# Tuning a nanobody against a bacterial cofactor biosynthesis protein

The target is a bacterial dinitrogenase iron-molybdenum cofactor biosynthesis domain-containing protein, possibly just one domain of it.

Target sequence: MKVCIPVQENKGLESIAYNHFGSAPFFLIYDLESEQIKVIENEDLHHAHGMCQPLKALGGEMVDAILVGGIGAGALMKLSNQGIKAYRVANETVLKNIERLKRNELAEFSMNNSCDHHDCGH

Starting nanobody: QVQLVESGGGLVQAGGSLRLSCAASGYIDSIFKMGWYRQAPGKERELVAGIFWSDGNTYYADSVKGRFTISRDNAKNTVYLQMNSLKPEDTAVYYCAAKPMSPSNKTYWGQGTQVTVSS

The predicted pose of the binder on its target:
């Protein structure tokens, strides 16, 4: 399984998971099978102005899941339509959130709890 | 030792239909998602359709929406792909894939089944 974790600073597995998908300066791609890390700079930080293109922001990388603190309903729908699940994370390290994912301890985003109210920001 | 066994491929005329099946043989504890990918000669493998096992939600590539339908039989760990209104552009090897719920486990792939759509 490959996962994408938006991060503000690239510190590898010690990076802190970011609260906003579209505005993250970096995407950390982690392959849980091979334990390989790839980092993608978000070249298009203005895509938050309209219809999100989540796979374009990933530079064509194919992932199975996104681990993030918040995500908009439109982006969630587009990711789901590409076979990508979004999981809610706390402001903890990438490593800790990956460990929680492995233990099935992360809640999935749904259309009812994605970026509704204040959960997307705080 | 999980094996995915595809069936139902073949030669069909444009506008025709085919139904693909994929069954997981052996023990698989939990499934995260199962689905179909295809690869035409000289092209990259692309998603066709899939199903999340937790909630049964389906998803499709834009090129097949409205023509293809994925379904499942939970008791048999089996997915089906009903392919209607087939076009020559649908000609490819179709691969079944199953991703286990355990994220550390590898994705299982079938050996593929050829679908050929003649004009």
């Amino acid at each position: 399984m490959k996962v994408c974790i938006p991060v503000q600073e690239n510190k590898g597995l010690e990076s802190i998971a970011y609260n906003h998908f579209g505005s993250a300066p970096f995407f950390l791609i982690y392959d849980l099978e091979s334990e390989q890390i790839k980092v993608i700079e978000n070249e298009d930080l203005h895509h938050a102005h309209g219809m999100c293109q989540p796979l374009k922001a990933l530079g064509g990388e194919m992932v199975d899941a996104i681990l993030v603190g918040g995500i908009g309903a439109g982006a969630l729908m587009k990711l789901s339509n590409q076979g990508i699940k979004a999981y809610r994370v706390a402001n903890e390290t990438v490593l800790k959130n990956i460990e929680r994912l492995k233990r099935n301890e992360l809640a999935e985003f749904s259309m009812n709890n994605s970026c509704d109210h204040h959960d997307c920001g705080h | 030792q999980v094996q995915l066994v595809e069936s139902g491929g073949g030669l069909v005329q444009a506008g025709g239909s085919l139904r693909l099946s994929c069954a997981a043989s052996g023990y698989i504890d939990s499934i995260f998602k199962m689905g179909w990918y295809r690869q035409a000669p000289g092209k990259e493998r692309e998603l066709v359709a899939g199903i999340f096992w937790s909630d049964g939600n389906t998803y499709y590539a834009d090129s097949v929406k409205g023509r293809f339908t994925i379904s499942r039989d939970n008791a048999k760990n089996t997915v089906y792909l009903q392919m209607n209104s087939l076009k020559p552009e649908d000609t490819a090897v179709y691969y079944c894939a199953a991703k286990p719920m355990s994220p550390s486990n590898k994705t299982y792939w079938g050996q593929g089944t050829q679908v050929t759509v003649s004009s």

The site centres on the target's Gln82 to Lys85, with Met1 and Asp64 nearby. The binder covers it with Phe32, Leu47, Phe52 and Tyr59, while its Lys33 and Lys99 pair with target Asp64 and its Asp55 with target Lys85. Numbering is sequential along each chain, with no antibody scheme.

All structures and outcomes here are computed, with no experimental check. Each candidate adds substitutions to the best binder so far, called the template.

## 1. N57R, K99R and S102T

Quick sanity check on this trio: gain, loss, or wash?

Prediction: Loss, with no reliable binding pose. In CDR3, Lys99 makes a salt bridge with target Asp64, while Asn57 (CDR2) and Ser102 (CDR3) have no steady contacts. Arginine keeps the charge at 99 but may fit differently, though any of the three could be responsible.

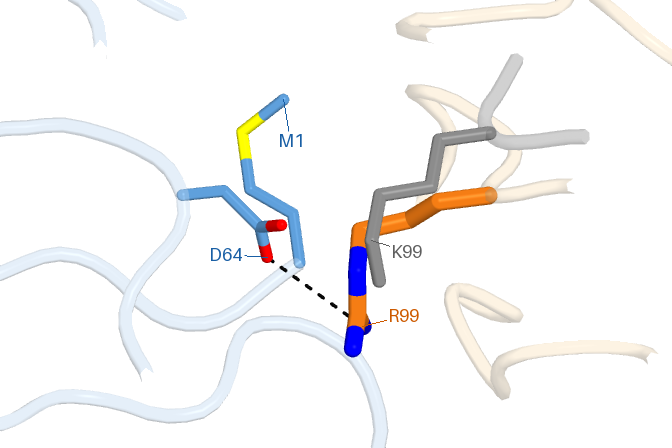
K99R near target Met1 and Asp64, with the old side chain gray, the new one orange and target residues blue. The close-ups each come from a single predicted structure, whose polar contacts are dashed; the discussion ignores those that don't recur across predictions.

## 2. F32H, F52S and Y59R

Do these give better predicted affinity than the template has?

Prediction: No, far poorer, and the placement becomes uncertain. Phe32 (CDR1) rests on target Met1 and Lys85. In CDR2, Phe52 covers target Gly83 to Lys85 and Tyr59 covers Asn81 to Gly83. Making all three more polar probably sacrifices too much packing.

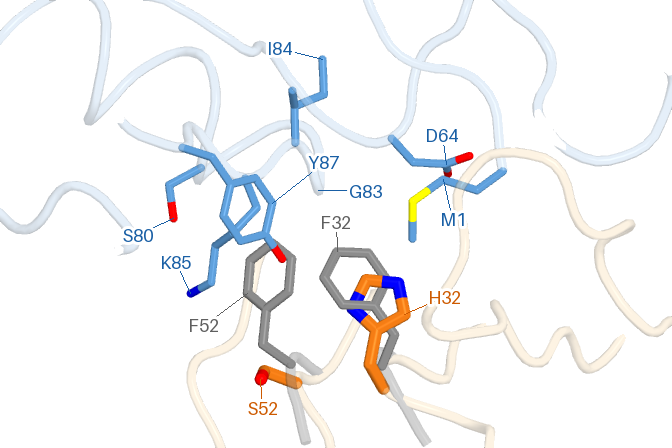
F32H and F52S overlaid on the template pose, near target Met1, Gly83, Ile84 and Lys85.

## 3. F32L and Y59I

Are these likely to hurt the interaction?

Prediction: Yes, badly, leaving no dependable pose. Both replacements are hydrophobic, but neither offers a flat ring to the target's Met1 and Lys85 or its Asn81 to Gly83 loop. Shape may matter at one or both positions.

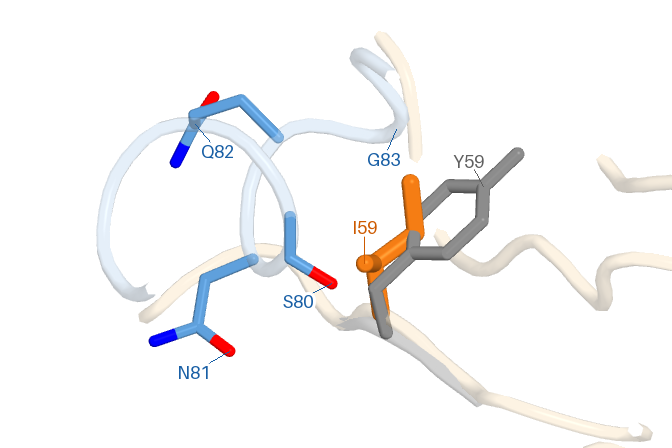
Y59I overlaid on the template pose, beside target Asn81, Gln82 and Gly83.

## 4. F52Y and M101L

Can I order this pair without worrying about losing binding?

Prediction: No, binding likely drops sharply, and the complex is poorly defined. Met101 in CDR3 only brushes target Asn104. Phe52 lies against target Gly83 to Lys85, making it the likelier culprit, though this pair cannot settle that.

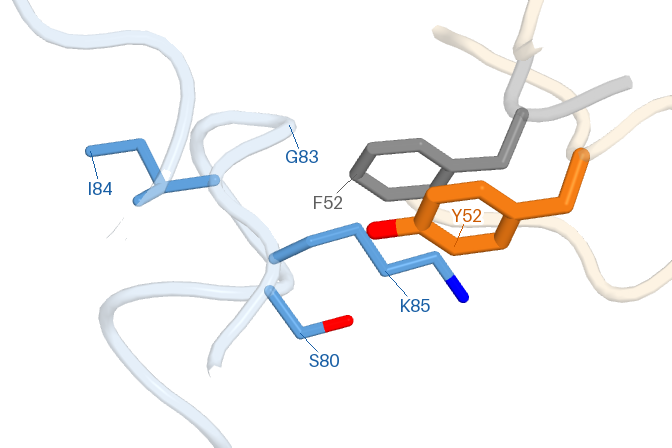
F52Y beside target Gly83, Ile84 and Lys85.

## 5. F32I

F32I alone: gain, loss, or wash?

Prediction: A large loss, with no convincing pose. Isoleucine is shorter and branches near the backbone, so it probably cannot span target Met1 and Lys85 as the ring does.

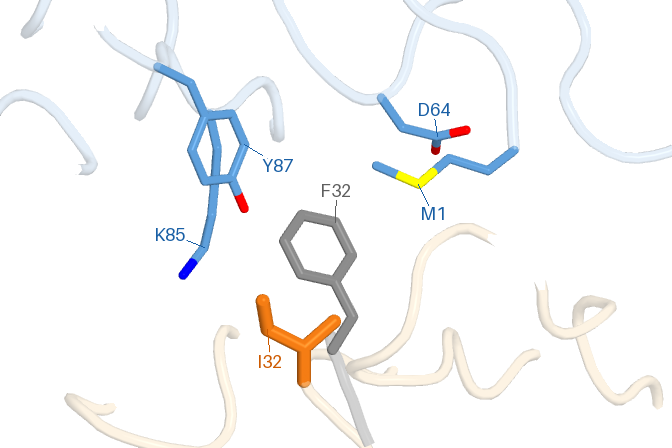
F32I near target Met1, Asp64, Lys85 and Tyr87.

## 6. K106R

Does K106R improve predicted affinity?

Prediction: No, it is about equal. Lys106 in CDR3 grazes target Glu33, whereas arginine packs against it and forms a salt bridge. Exposed charge pairs compete with water, which may explain the lack of benefit. The template keeps lysine.

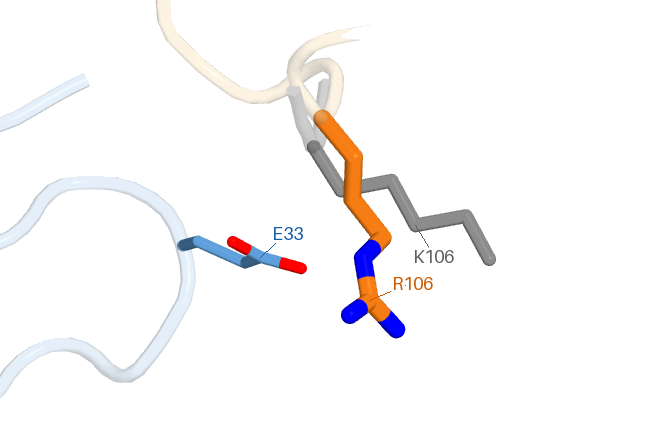
K106R beside target Glu33.

## 7. F52Y

Is F52Y by itself likely to hurt the interaction?

Prediction: Yes, severely, with no trustworthy pose. One added hydroxyl is enough, so candidate 4's loss needs no help from M101L. The fit against target Gly83 to Lys85 may leave that group no room or hydrogen-bond partner.

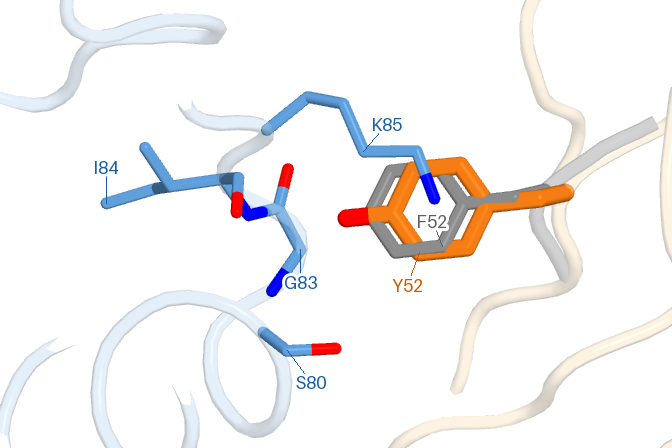
F52Y overlaid on the template pose, beside target Gly83, Ile84 and Lys85.

## 8. F52M

Can I order F52M without risking binding?

Prediction: No, binding likely falls steeply, and the binder's position is unresolved. Methionine is hydrophobic but flexible, suggesting that target Gly83 to Lys85 favors a rigid, flat partner.

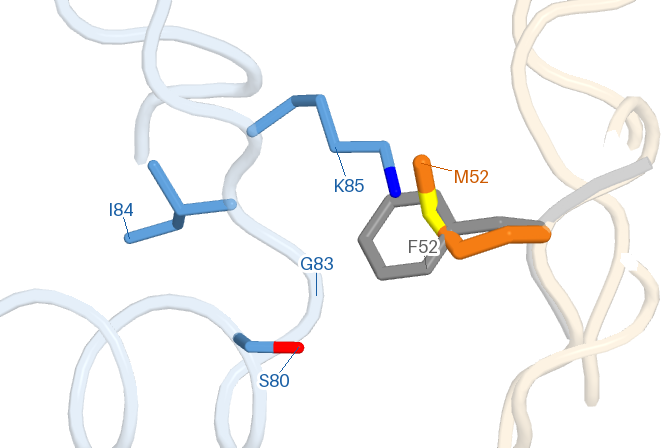
F52M overlaid on the template pose, beside target Gly83, Ile84 and Lys85.

## 9. Y59D

A quick check on Y59D: gain, loss, or wash?

Prediction: A heavy loss, without a credible pose. Tyr59 lies across the target's uncharged Asn81, Gln82 and Gly83. Aspartate probably loses that coverage and brings a charge this loop cannot balance.

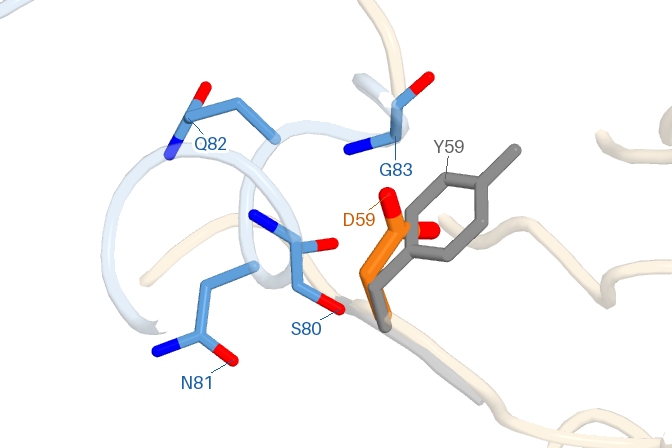
Y59D overlaid on the template pose, beside target Asn81, Gln82 and Gly83.

## 10. F52H, S54F and S104A

Do these raise predicted affinity above the template's?

Prediction: No, it is much poorer, and no clear pose emerges. Ser54 (CDR2) lightly touches target Lys85 and Glu108, and Ser104 (CDR3) skims Glu33. Histidine's smaller, polar ring at the sensitive position 52 is a suspect, as is new bulk at 54.

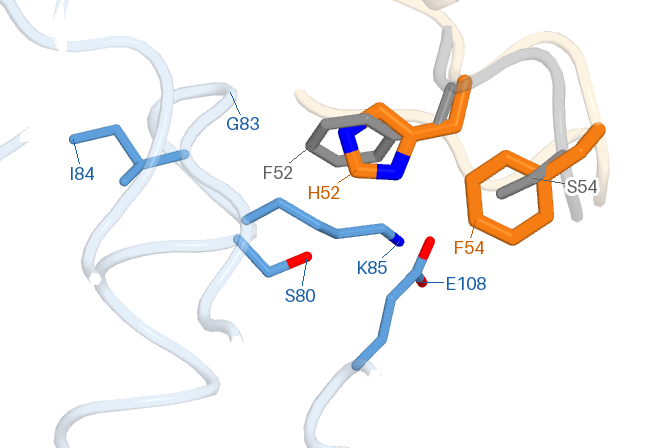
F52H and S54F overlaid on the template pose, near target Gly83, Ile84, Lys85 and Glu108.

## 11. M101L, N105W and K106R

Are these CDR3 substitutions likely to hurt the interaction?

Prediction: No, they should help. Asn105 hardly reaches target Met1, but Trp105 makes a backbone hydrogen bond with it and packs against Met1, Leu32, Glu33 and Lys102. Arg106 leans on Glu33, while Leu101 has no steady contact. Elsewhere, binder Phe32 gains target Tyr87 and binder Pro103 loses target Leu32.

Tryptophan's broad ring plausibly suits this partly hydrophobic patch, but its contribution is not isolated. All three enter the template.

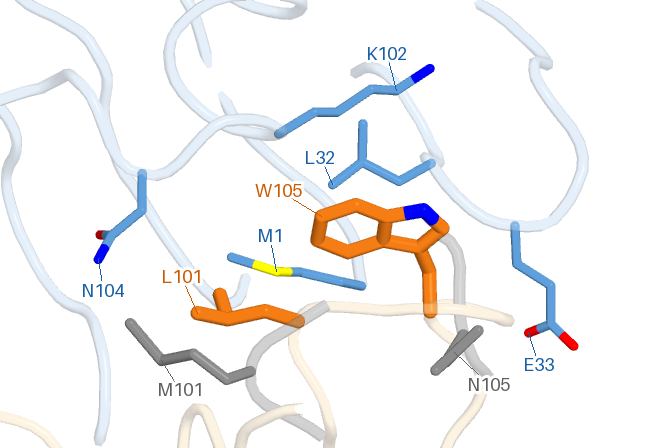
N105W and M101L near target Met1, Leu32, Glu33, Lys102 and Asn104.

## 12. F32L and D55R

Can I order this pair and expect to keep binding?

Prediction: No, binding likely plunges, and the pose is unreliable. Phe32 now touches target Met1, Asp64, Lys85 and Tyr87, a wide area for leucine to cover. Arginine at 55 (CDR2) could ease repulsion from target Glu108, but gives up the salt bridge to Lys85. Either substitution could be to blame.

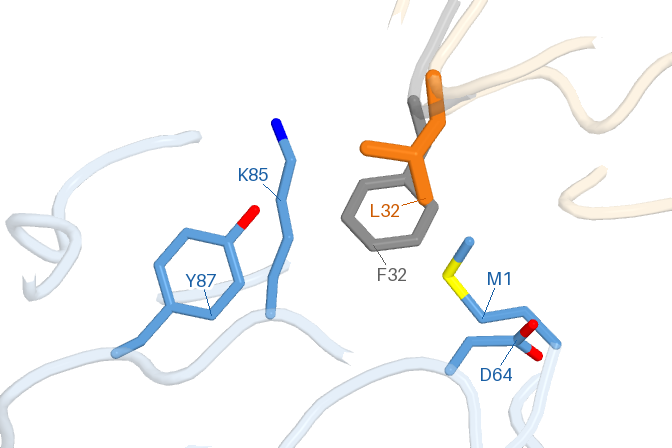
F32L near target Met1, Asp64, Lys85 and Tyr87.

## 13. F52A

And F52A: gain, loss, or wash?

Prediction: A large loss, with no settled pose. A methyl group presumably leaves target Gly83 to Lys85 uncovered, even with the revised CDR3 in place.

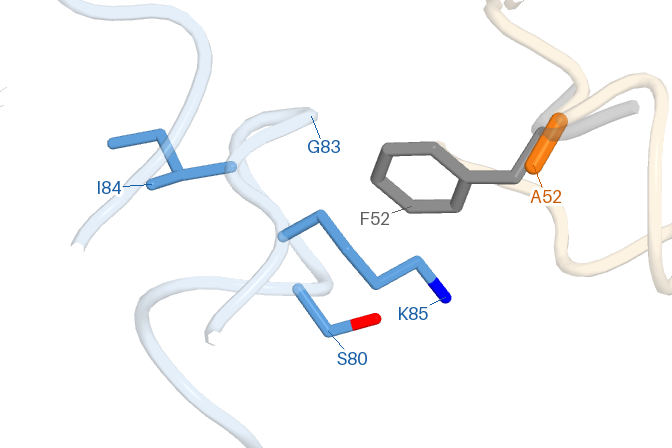
F52A overlaid on the template pose, beside target Gly83, Ile84 and Lys85.

## 14. S30D and K99L

Does this pair give better predicted affinity than the template has?

Prediction: Yes, better. Leu99 gives up the salt bridge to target Asp64 but still packs there and also reaches Met1. Binder Arg106 gains a salt bridge with target Glu33. Position 30 (CDR1) has no steady contact before or after.

Since binder Lys33 also pairs with Asp64, a second charge may be worth less than hydrophobic packing, although S30D could contribute indirectly. Both are carried forward.

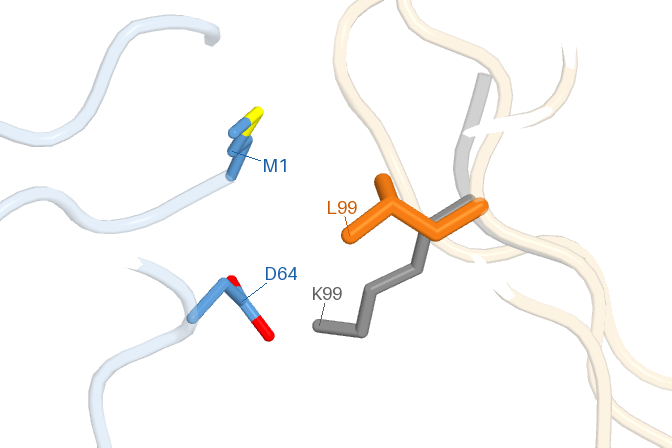
K99L beside target Met1 and Asp64.

## 15. I28T

Is I28T likely to hurt the interaction?

Prediction: No, it probably stays the same. Neither side chain at this CDR1 position steadily touches the target. Binder Leu101 loses a contact it has picked up with target Met1, at no evident cost. The template keeps Ile28.

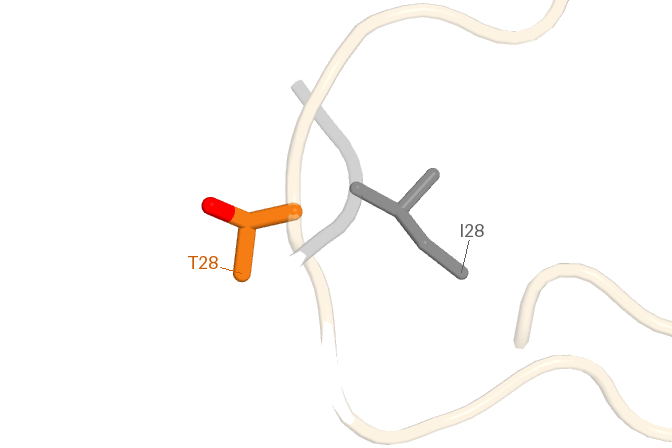
I28T, with no target residue close enough to draw.

## 16. T58A

Can I order T58A without worrying about binding?

Prediction: Yes, binding should hold steady. Although next to Tyr59 in CDR2, neither threonine nor alanine makes a lasting target contact. The template is unchanged.

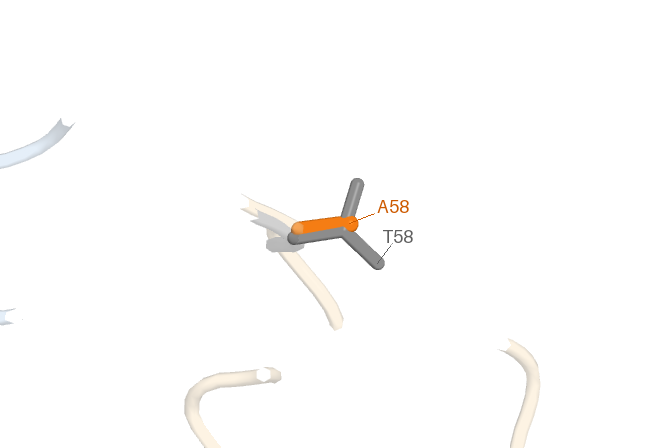
T58A, with no target residue near enough to show.

## 17. F52N, S54Q and W105Y

These three together: gain, loss, or wash?

Prediction: A major loss, with the placement in doubt. Asparagine removes the ring over target Gly83 to Lys85. Glutamine may disrupt the hydrogen bond Ser54 now makes with target Glu108, and tyrosine offers less surface to target Met1, Leu32 and Lys102. Earlier candidates suggest F52N could suffice, so W105Y cannot be judged separately.

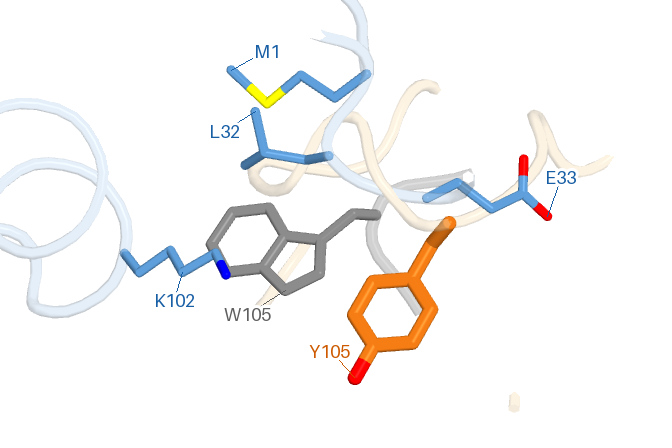
W105Y overlaid on the template pose, near target Met1, Leu32, Glu33 and Lys102.

## 18. P100I

Does P100I improve predicted affinity?

Prediction: Yes, and it joins the template. Neither residue steadily touches the target, so contacts do not explain the gain. Removing proline's backbone constraint may help CDR3 settle.

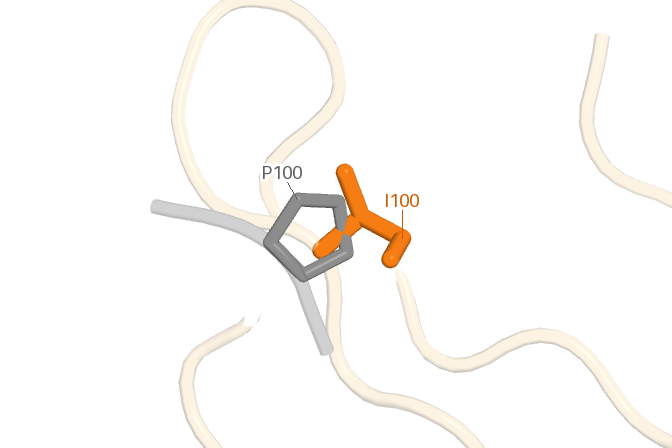
P100I, with no target residue within drawing range.

## What this target wants

Candidate 18 is the best overall, predicted to bind far better than the start and with a confidently modelled interface. It carries S30D, K99L, P100I, M101L, N105W and K106R.

Final nanobody: QVQLVESGGGLVQAGGSLRLSCAASGYIDDIFKMGWYRQAPGKERELVAGIFWSDGNTYYADSVKGRFTISRDNAKNTVYLQMNSLKPEDTAVYYCAALILSPSWRTYWGQGTQVTVSS

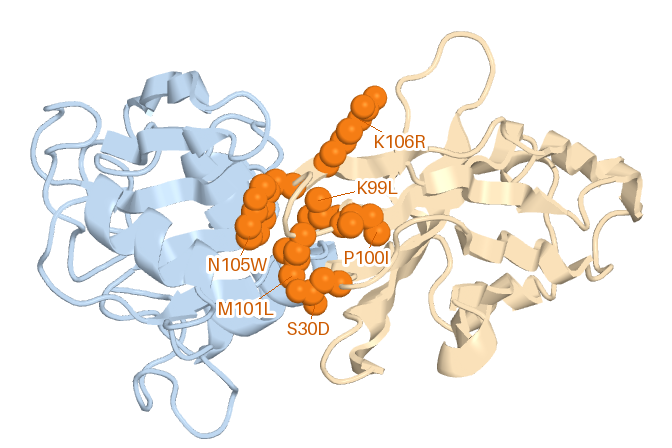
The final complex, with the target pale blue, the binder pale orange and substituted side chains as orange spheres.

The predictions favor keeping three binder rings: Phe32 against target Met1 and Lys85, Phe52 over Gly83 to Lys85, and Tyr59 across Asn81 to Gly83. Every candidate altering one fares far worse, even when tyrosine replaces Phe52. The best model also retains binder Lys33, which pairs with target Asp64 and hydrogen-bonds to the Gly83 backbone, Asp55 opposite target Lys85, and Leu47 on target Gln82, though none is tested alone.

In CDR3, the predictions favor hydrophobic side chains around target Met1: Leu99, Leu101 and Trp105, which also reaches target Leu32 and Lys102. These arrive in combinations, so individual credit is uncertain. Isoleucine is favored over proline at binder position 100, and Arg106 complements target Glu33 without a clear gain on its own. Avoid shrinking the three rings or making them more polar, and do not assume an extra salt bridge will improve predicted binding.